# Fitting a nanobody to a mixed polar and nonpolar surface

How should a binder cover a surface where leucine, proline, methionine and phenylalanine lie beside acidic and polar side chains? Burying nonpolar groups is usually favorable, but a polar group stripped of its water needs a new partner. This is the problem posed by a patch of helix, strand and loop on an AMP-binding enzyme C-terminal domain-containing protein from Burkholderiales.

The target sequence is: MIEEPMHGHPAVALAAAVGRPDAHAGEVPAVYVQLRPGATATPAELQDWAQAHIVERAAWPKEVKILPTLPTTPVGKIFKPALTDMEIESVVQDEARSAGISLRSCSVLRDPQRGIVVRWAADQDDGALAQRLGRFTFQTERV

The starting nanobody is: QVQLQESGGGLVQPGGSLRLSCAASGTLSLSSYVGWYRQAPGKERELVASIDGVGSTKYAESVEGRFTISRDNVKNTLYLQMNSLKPEDTAMYYCRDYRTDSWGQGTQVTVSS

Every structure here is predicted, and every binding outcome is inferred from those models without any measurement. Each trial makes one or more swaps in the current lead, the best design so far. Residues are numbered sequentially along each chain, and CDR1, CDR2 and CDR3 are the nanobody's binding loops.

## 1. Arginine at position 32

The binder's S32, in CDR1, grazes target M86 and E89. What does S to R at position 32 do?

Predicted affinity falls, and the starting design stays. The variant has no reliable pose to inspect, but arginine may be too bulky here, even with a glutamate nearby.

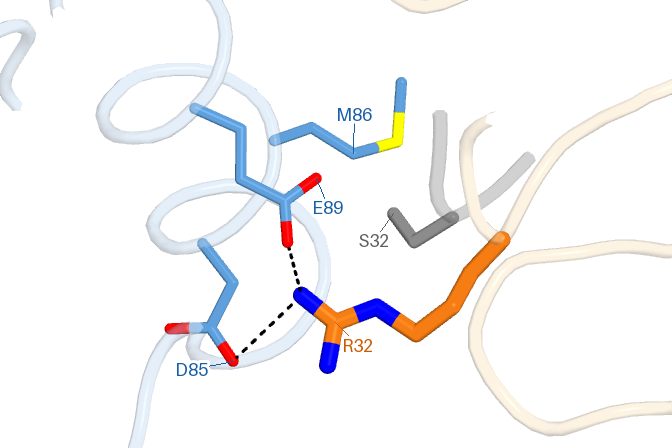
S to R at position 32, with the old side chain gray, the new one orange, and target D85, M86 and E89 blue. Only one of the repeated predictions is pictured each time, with dashes for its possible hydrogen bonds; the text goes by what most predictions agree on, which may be fewer bonds.

## 2. Threonine and tryptophan

In CDR1, L28 rests against target Q93, while D52 in CDR2 meets target P71. How do L to T at position 28 and D to W at position 52 fare together?

The pair comes out behind in the prediction and is dropped. With the binding geometry uncertain, neither swap can be singled out.

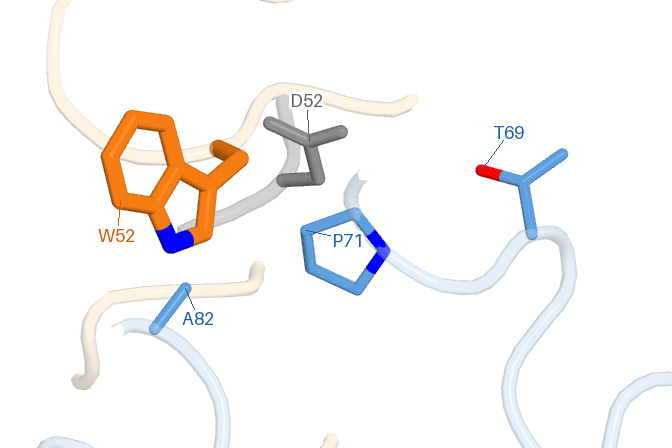
D to W at position 52, overlaid on the current lead's pose near target T69, P71 and A82.

## 3. Two tyrosines

Y33 in CDR1 lies against target L67, P68 and M86 and hydrogen-bonds to T69. Y98 in CDR3 also covers target L67 and P68. What follows from Y to I at position 33 and Y to K at position 98?

Predicted affinity falls sharply, so both tyrosines stay. No dependable pose emerges. Losing aromatic cover over a nonpolar patch while adding a charge is a plausible cause, though each swap's share is unknown.

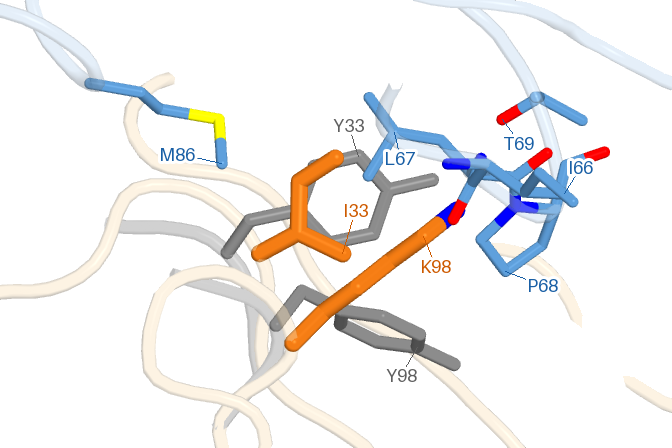
Y to I at position 33 and Y to K at position 98, overlaid on the current lead's pose near target L67, P68, T69 and M86.

## 4. Valine and leucine

Binder L28 touches target Q93, and G53 in CDR2 just reaches target P71 and A82. Do L to V at position 28 and G to L at position 53 suit these spots?

This variant comes out behind in the prediction and is set aside. Its placement is unresolved, so crowding by the new leucine is only a guess.

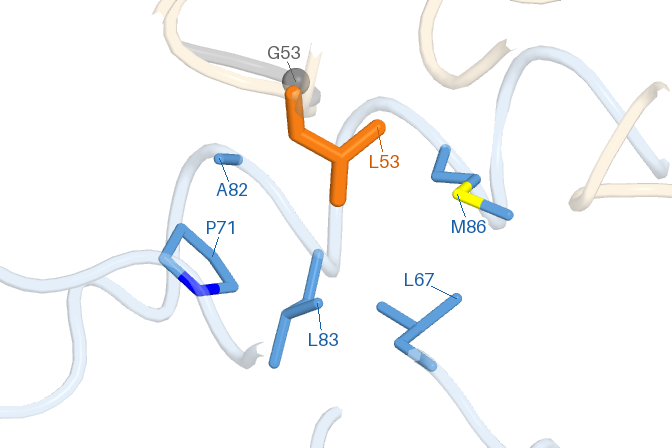
G to L at position 53, near target L67, P71, A82, L83 and M86.

## 5. Two isoleucines

R99 in CDR3 lies along target E89, S90 and Q93 and forms a salt bridge with E89. Binder L28 also meets that glutamine. What happens with L to I at position 28 and R to I at position 99?

Predicted affinity rises greatly, and this becomes the current lead. I28 still touches target Q93, while I99 gives up the salt bridge and sits against target M86, E89 and S90. New hydrogen bonds join binder G26, S29 and S32 to target S102, Q93 and E89 respectively, although CDR2 loses contacts with target P71 and F79. Nonpolar packing against the methionine may be worth more than an exposed salt bridge, but this trial cannot separate the swaps.

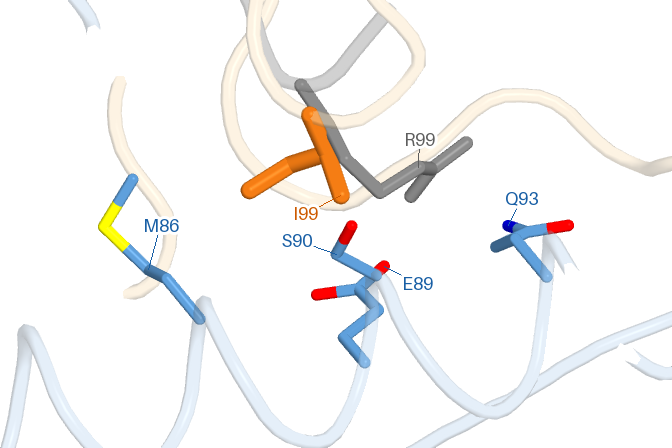
R to I at position 99, beside target M86, E89, S90 and Q93.

## 6. Tyrosine at position 52

Binder D52 now has no consistent target partner. What does D to Y at position 52 bring?

It comes out ahead in the prediction and is carried forward. Y52 lies against target A82 and M86, which suggests that the ring reaches nonpolar helix surface poorly suited to a short, charged aspartate.

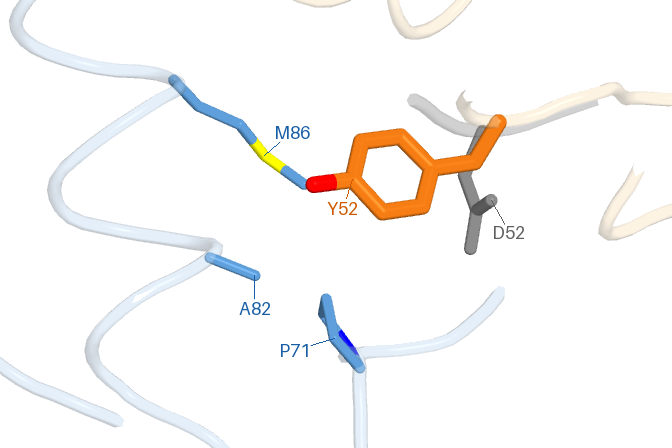
D to Y at position 52, with target P71, A82 and M86.

## 7. Tryptophan and asparagine

Binder Y52 touches target A82 and M86, whereas D101 in CDR3 makes no lasting contact. How about Y to W at position 52 with D to N at position 101?

Predicted affinity is essentially unchanged, and the current lead stays. W52 touches target T69 instead, N101 remains unengaged, and binder S50 leaves target P68. A different large ring seems tolerable here, at least alongside N101.

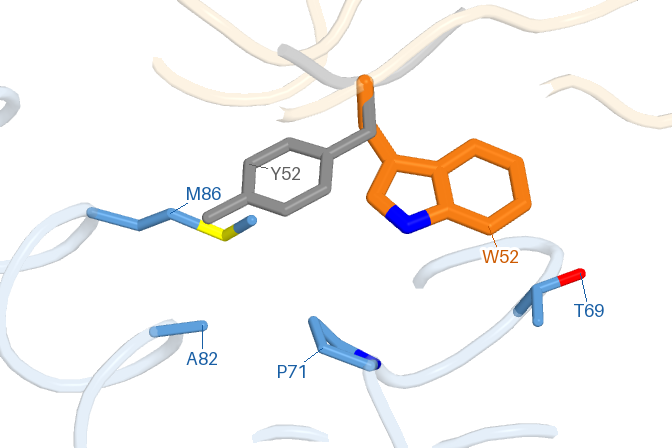
Y to W at position 52, with target T69, P71, A82 and M86.

## 8. Swaps in CDR1 and CDR3

Binder I28 brushes target Q93 and R97, the backbone of binder S29 hydrogen-bonds to that glutamine, and I99 rests on target M86, E89 and S90. What comes of I to W at position 28, S to A at position 29 and I to M at position 99?

The trio comes out far behind in the prediction and is discarded. W28 reaches target A96, R97, I101 and S102, and A29 engages target L103 and R104. However, binder G26 and T27 lose contacts, and M99 keeps only target M86. A poorer fit at position 99 may contribute, and new contacts evidently do not guarantee a gain.

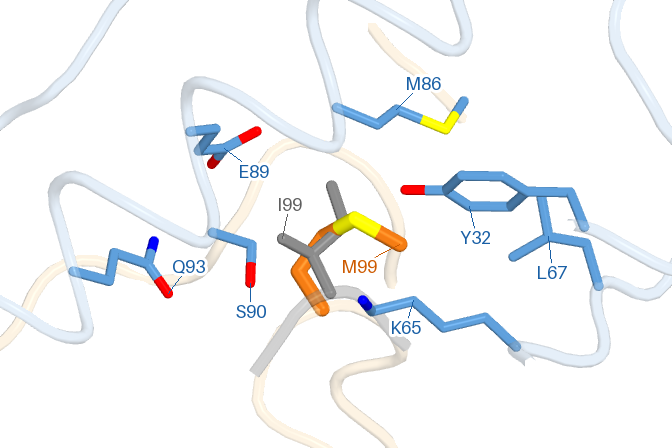
I to M at position 99, among target residues including L67, M86, E89, S90 and Q93.

## 9. Isoleucine at position 56

S56 in CDR2 has no regular contact with the target. Does S to I at position 56 matter?

Predicted affinity falls, so serine stays. The isoleucine finds no partner either, and the contacts do not explain the loss.

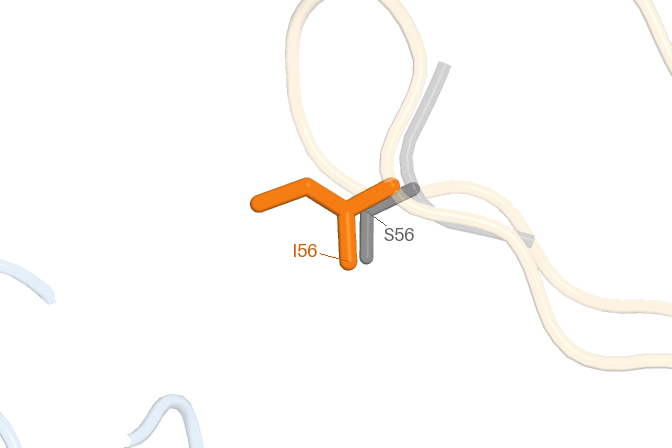
S to I at position 56, with no target residue near enough to be drawn.

## 10. Phenylalanine and arginine

Binder Y52 meets target A82 and M86, and I99 meets target M86, E89 and S90. Where do Y to F at position 52 and I to R at position 99 leave the design?

They leave it far behind in the prediction, and neither is kept. Without a trustworthy pose or separate tests, the missing hydroxyl and the added charge cannot be told apart as causes.

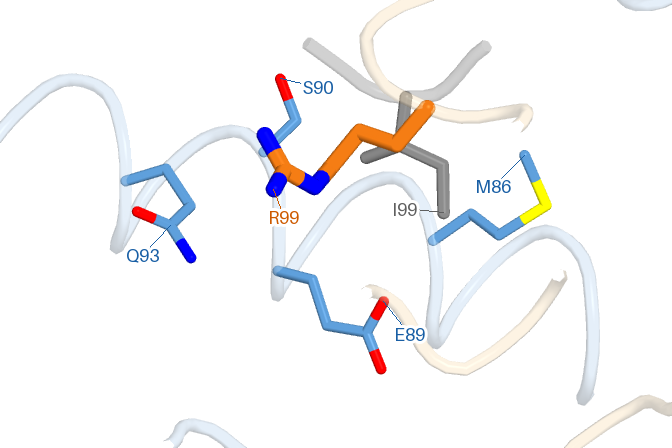
I to R at position 99, near target M86, E89, S90 and Q93.

## 11. Threonine at position 99

Threonine branches like isoleucine but is smaller and polar. With binder I99 against target M86, E89 and S90, what does I to T at position 99 do?

Predicted affinity falls steeply, and isoleucine stays. T99 keeps target E89 and S90 but loses M86. Elsewhere, binder Y52 gains target P71 and binder T27 leaves target G100. Nonpolar contact between position 99 and the methionine probably matters.

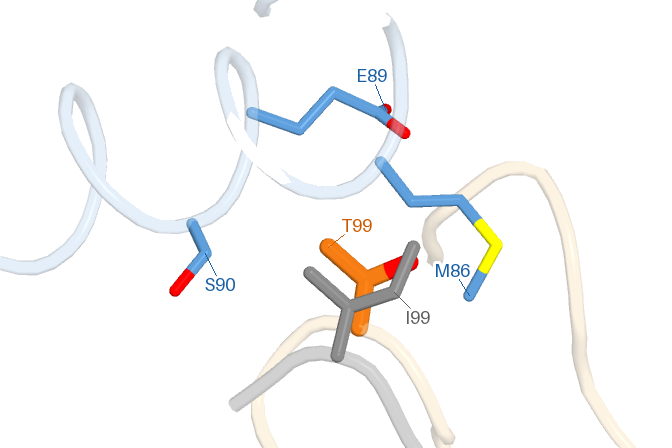
I to T at position 99, beside target M86, E89 and S90.

## 12. Arginine at position 99

Binder I99 still lies on target M86, E89 and S90. How does I to R at position 99 fare alone?

It comes out far behind in the prediction, with no well-defined pose, and is dropped. This single reversal suggests that I99 supplies much of the gain in trial 5, and that arginine alone could account for trial 10.

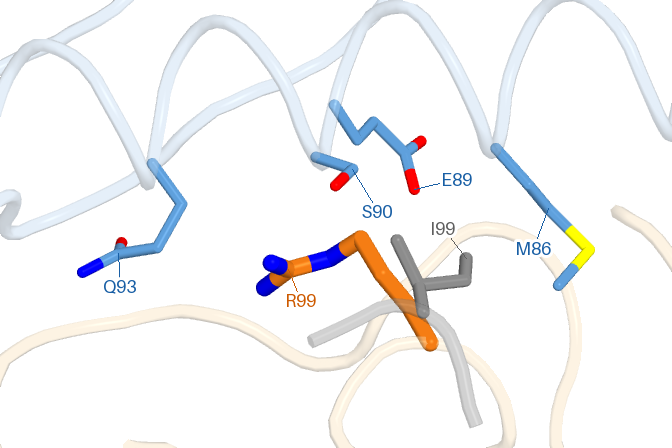
I to R at position 99, with target M86, E89, S90 and Q93.

## 13. Swaps in CDR1 and CDR2

Binder Y33 covers target L67, P68 and M86 and hydrogen-bonds to T69, while binder G53 and S56 have no stable partners. What results from Y to G at position 33, G to S at position 53 and S to I at position 56?

Predicted affinity rises, and all three swaps enter the current lead. The nanobody shifts on the target. G33 only skims target M86 and S53 stays unengaged, but I56 now lies against target P71 and F79. Binder Y52 touches target L67, P71 and M86 and hydrogen-bonds to the T69 backbone. CDR1 trades contacts with target Q93, G100 and S102 for R104 and S105.

Removing Y33 may let Y52 take over part of its role and bring I56 within reach of the target. That would fit isoleucine's different showing in trial 9, though the credit belongs to the combination.

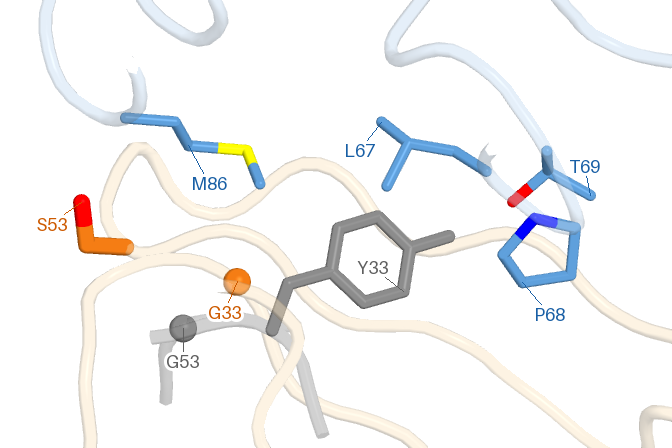
Y to G at position 33 and G to S at position 53, near target L67, P68, T69 and M86.

## 14. Methionine at position 52

Binder Y52 now spans target L67, P71 and M86 and bonds to the T69 backbone. What is the effect of Y to M at position 52?

The fall in predicted affinity is large, so tyrosine remains. M52 touches target L67 and P68 without the hydrogen bond, and the pose moves. Binder K58 gains a bond to the target P68 backbone, but binder Y37 leaves that proline and CDR1 loses contacts with target R104. A flexible chain probably cannot brace this arrangement as a broad ring does.

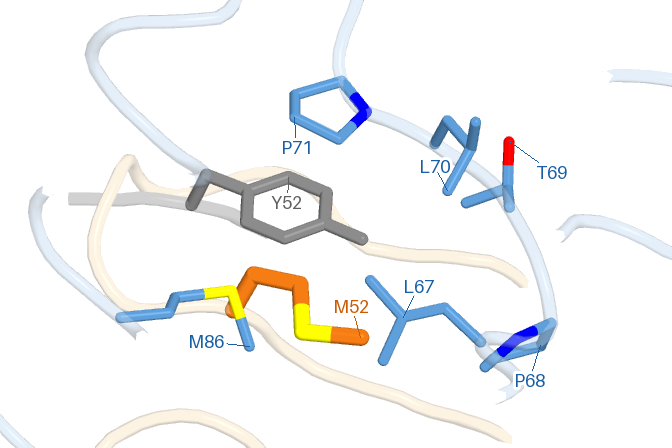
Y to M at position 52, with target L67, P68, T69, L70, P71 and M86.

## 15. Lysine, tyrosine and methionine

Binder S32 hydrogen-bonds to target E89, S50 in CDR2 bonds to target T69, and I56 rests on target P71 and F79. What about S to K at position 32, S to Y at position 50 and I to M at position 56?

The variant comes out far behind in the prediction and is not kept. It cannot be placed reliably. Larger side chains may disrupt the serines' close hydrogen bonds, consistent with trial 1, but no swap is isolated.

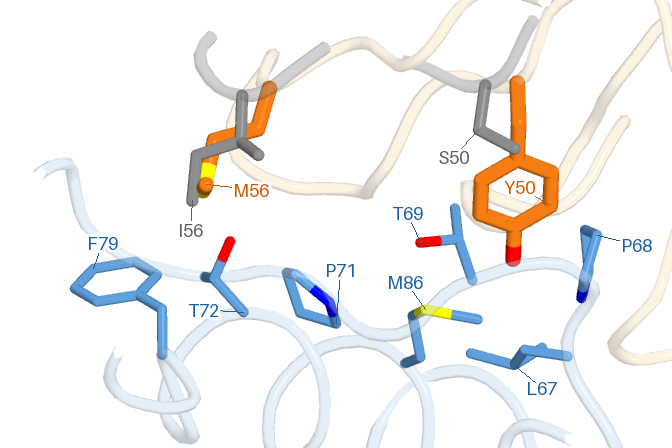
I to M at position 56 and S to Y at position 50, near target residues including P68, T69, P71 and F79.

## 16. Positions 52 and 99

In the current lead, Y52 contacts target L67, P71, M86 and the T69 backbone, and I99 contacts target M86, E89 and S90. How do Y to F at position 52 and I to R at position 99 fare in this setting?

Predicted affinity falls a long way, and the current lead stands. F52 touches target L67, L70, P71 and A82 but has no hydroxyl to bond with. R99 forms a salt bridge with target E89 yet misses M86. Binder V54 gains target A82, while CDR1 loses contacts with target R104 and a hydrogen bond to E89. Arginine is the likelier cause given trial 12, and phenylalanine's own effect remains unknown.

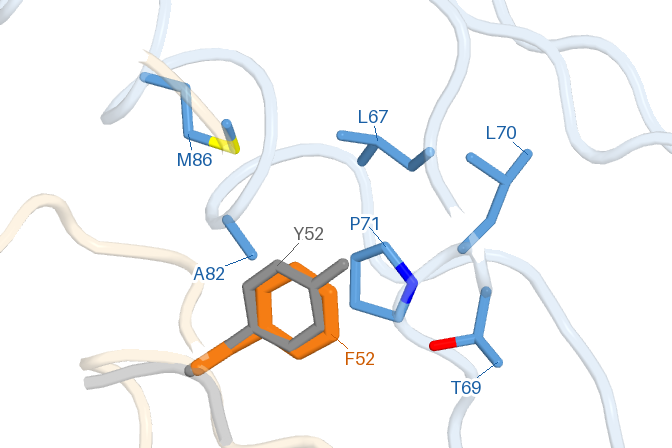
Y to F at position 52, with target L67, T69, L70, P71, A82 and M86.

## The resulting design

The best design comes from trial 13 and is far ahead of the start in the prediction. It carries I28 and I99 from trial 5, Y52 from trial 6, and G33, S53 and I56 from trial 13.

Its sequence is: QVQLQESGGGLVQPGGSLRLSCAASGTISLSSGVGWYRQAPGKERELVASIYSVGITKYAESVEGRFTISRDNVKNTLYLQMNSLKPEDTAMYYCRDYITDSWGQGTQVTVSS

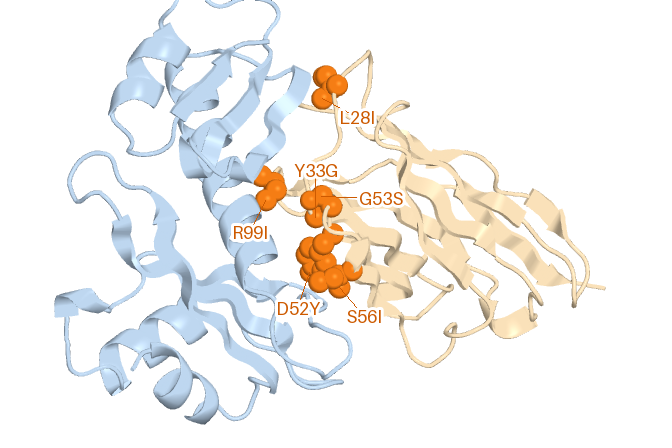
The final complex, with the target pale blue, the binder pale orange, and side chains that differ from the start as orange spheres.

## What does this target want?

The predictions favor nonpolar cover over target L67, P68, P71, F79 and M86. The clearest preferences are isoleucine at binder position 99, spanning target M86, E89 and S90, and an aromatic ring at position 52, where tyrosine also bonds to the target T69 backbone. Binder Y98 and framework residues Y37 and L47 gather around target P68, while binder V54 and I56 cover target F79. I56 is favored together with G33 and S53, but not alone.

Polar groups complete the modelled interface. The small binder residues S32 and S50 hydrogen-bond to target E89 and T69 respectively, binder K58 bonds to target T72, and binder S29 pairs backbone to backbone with target R104.

The predictions argue against arginine or threonine at position 99, methionine or aspartate at position 52, and long, positively charged side chains at position 32. Near target E89, they favor a small hydrogen-bond donor and compact nonpolar packing over an opposite charge.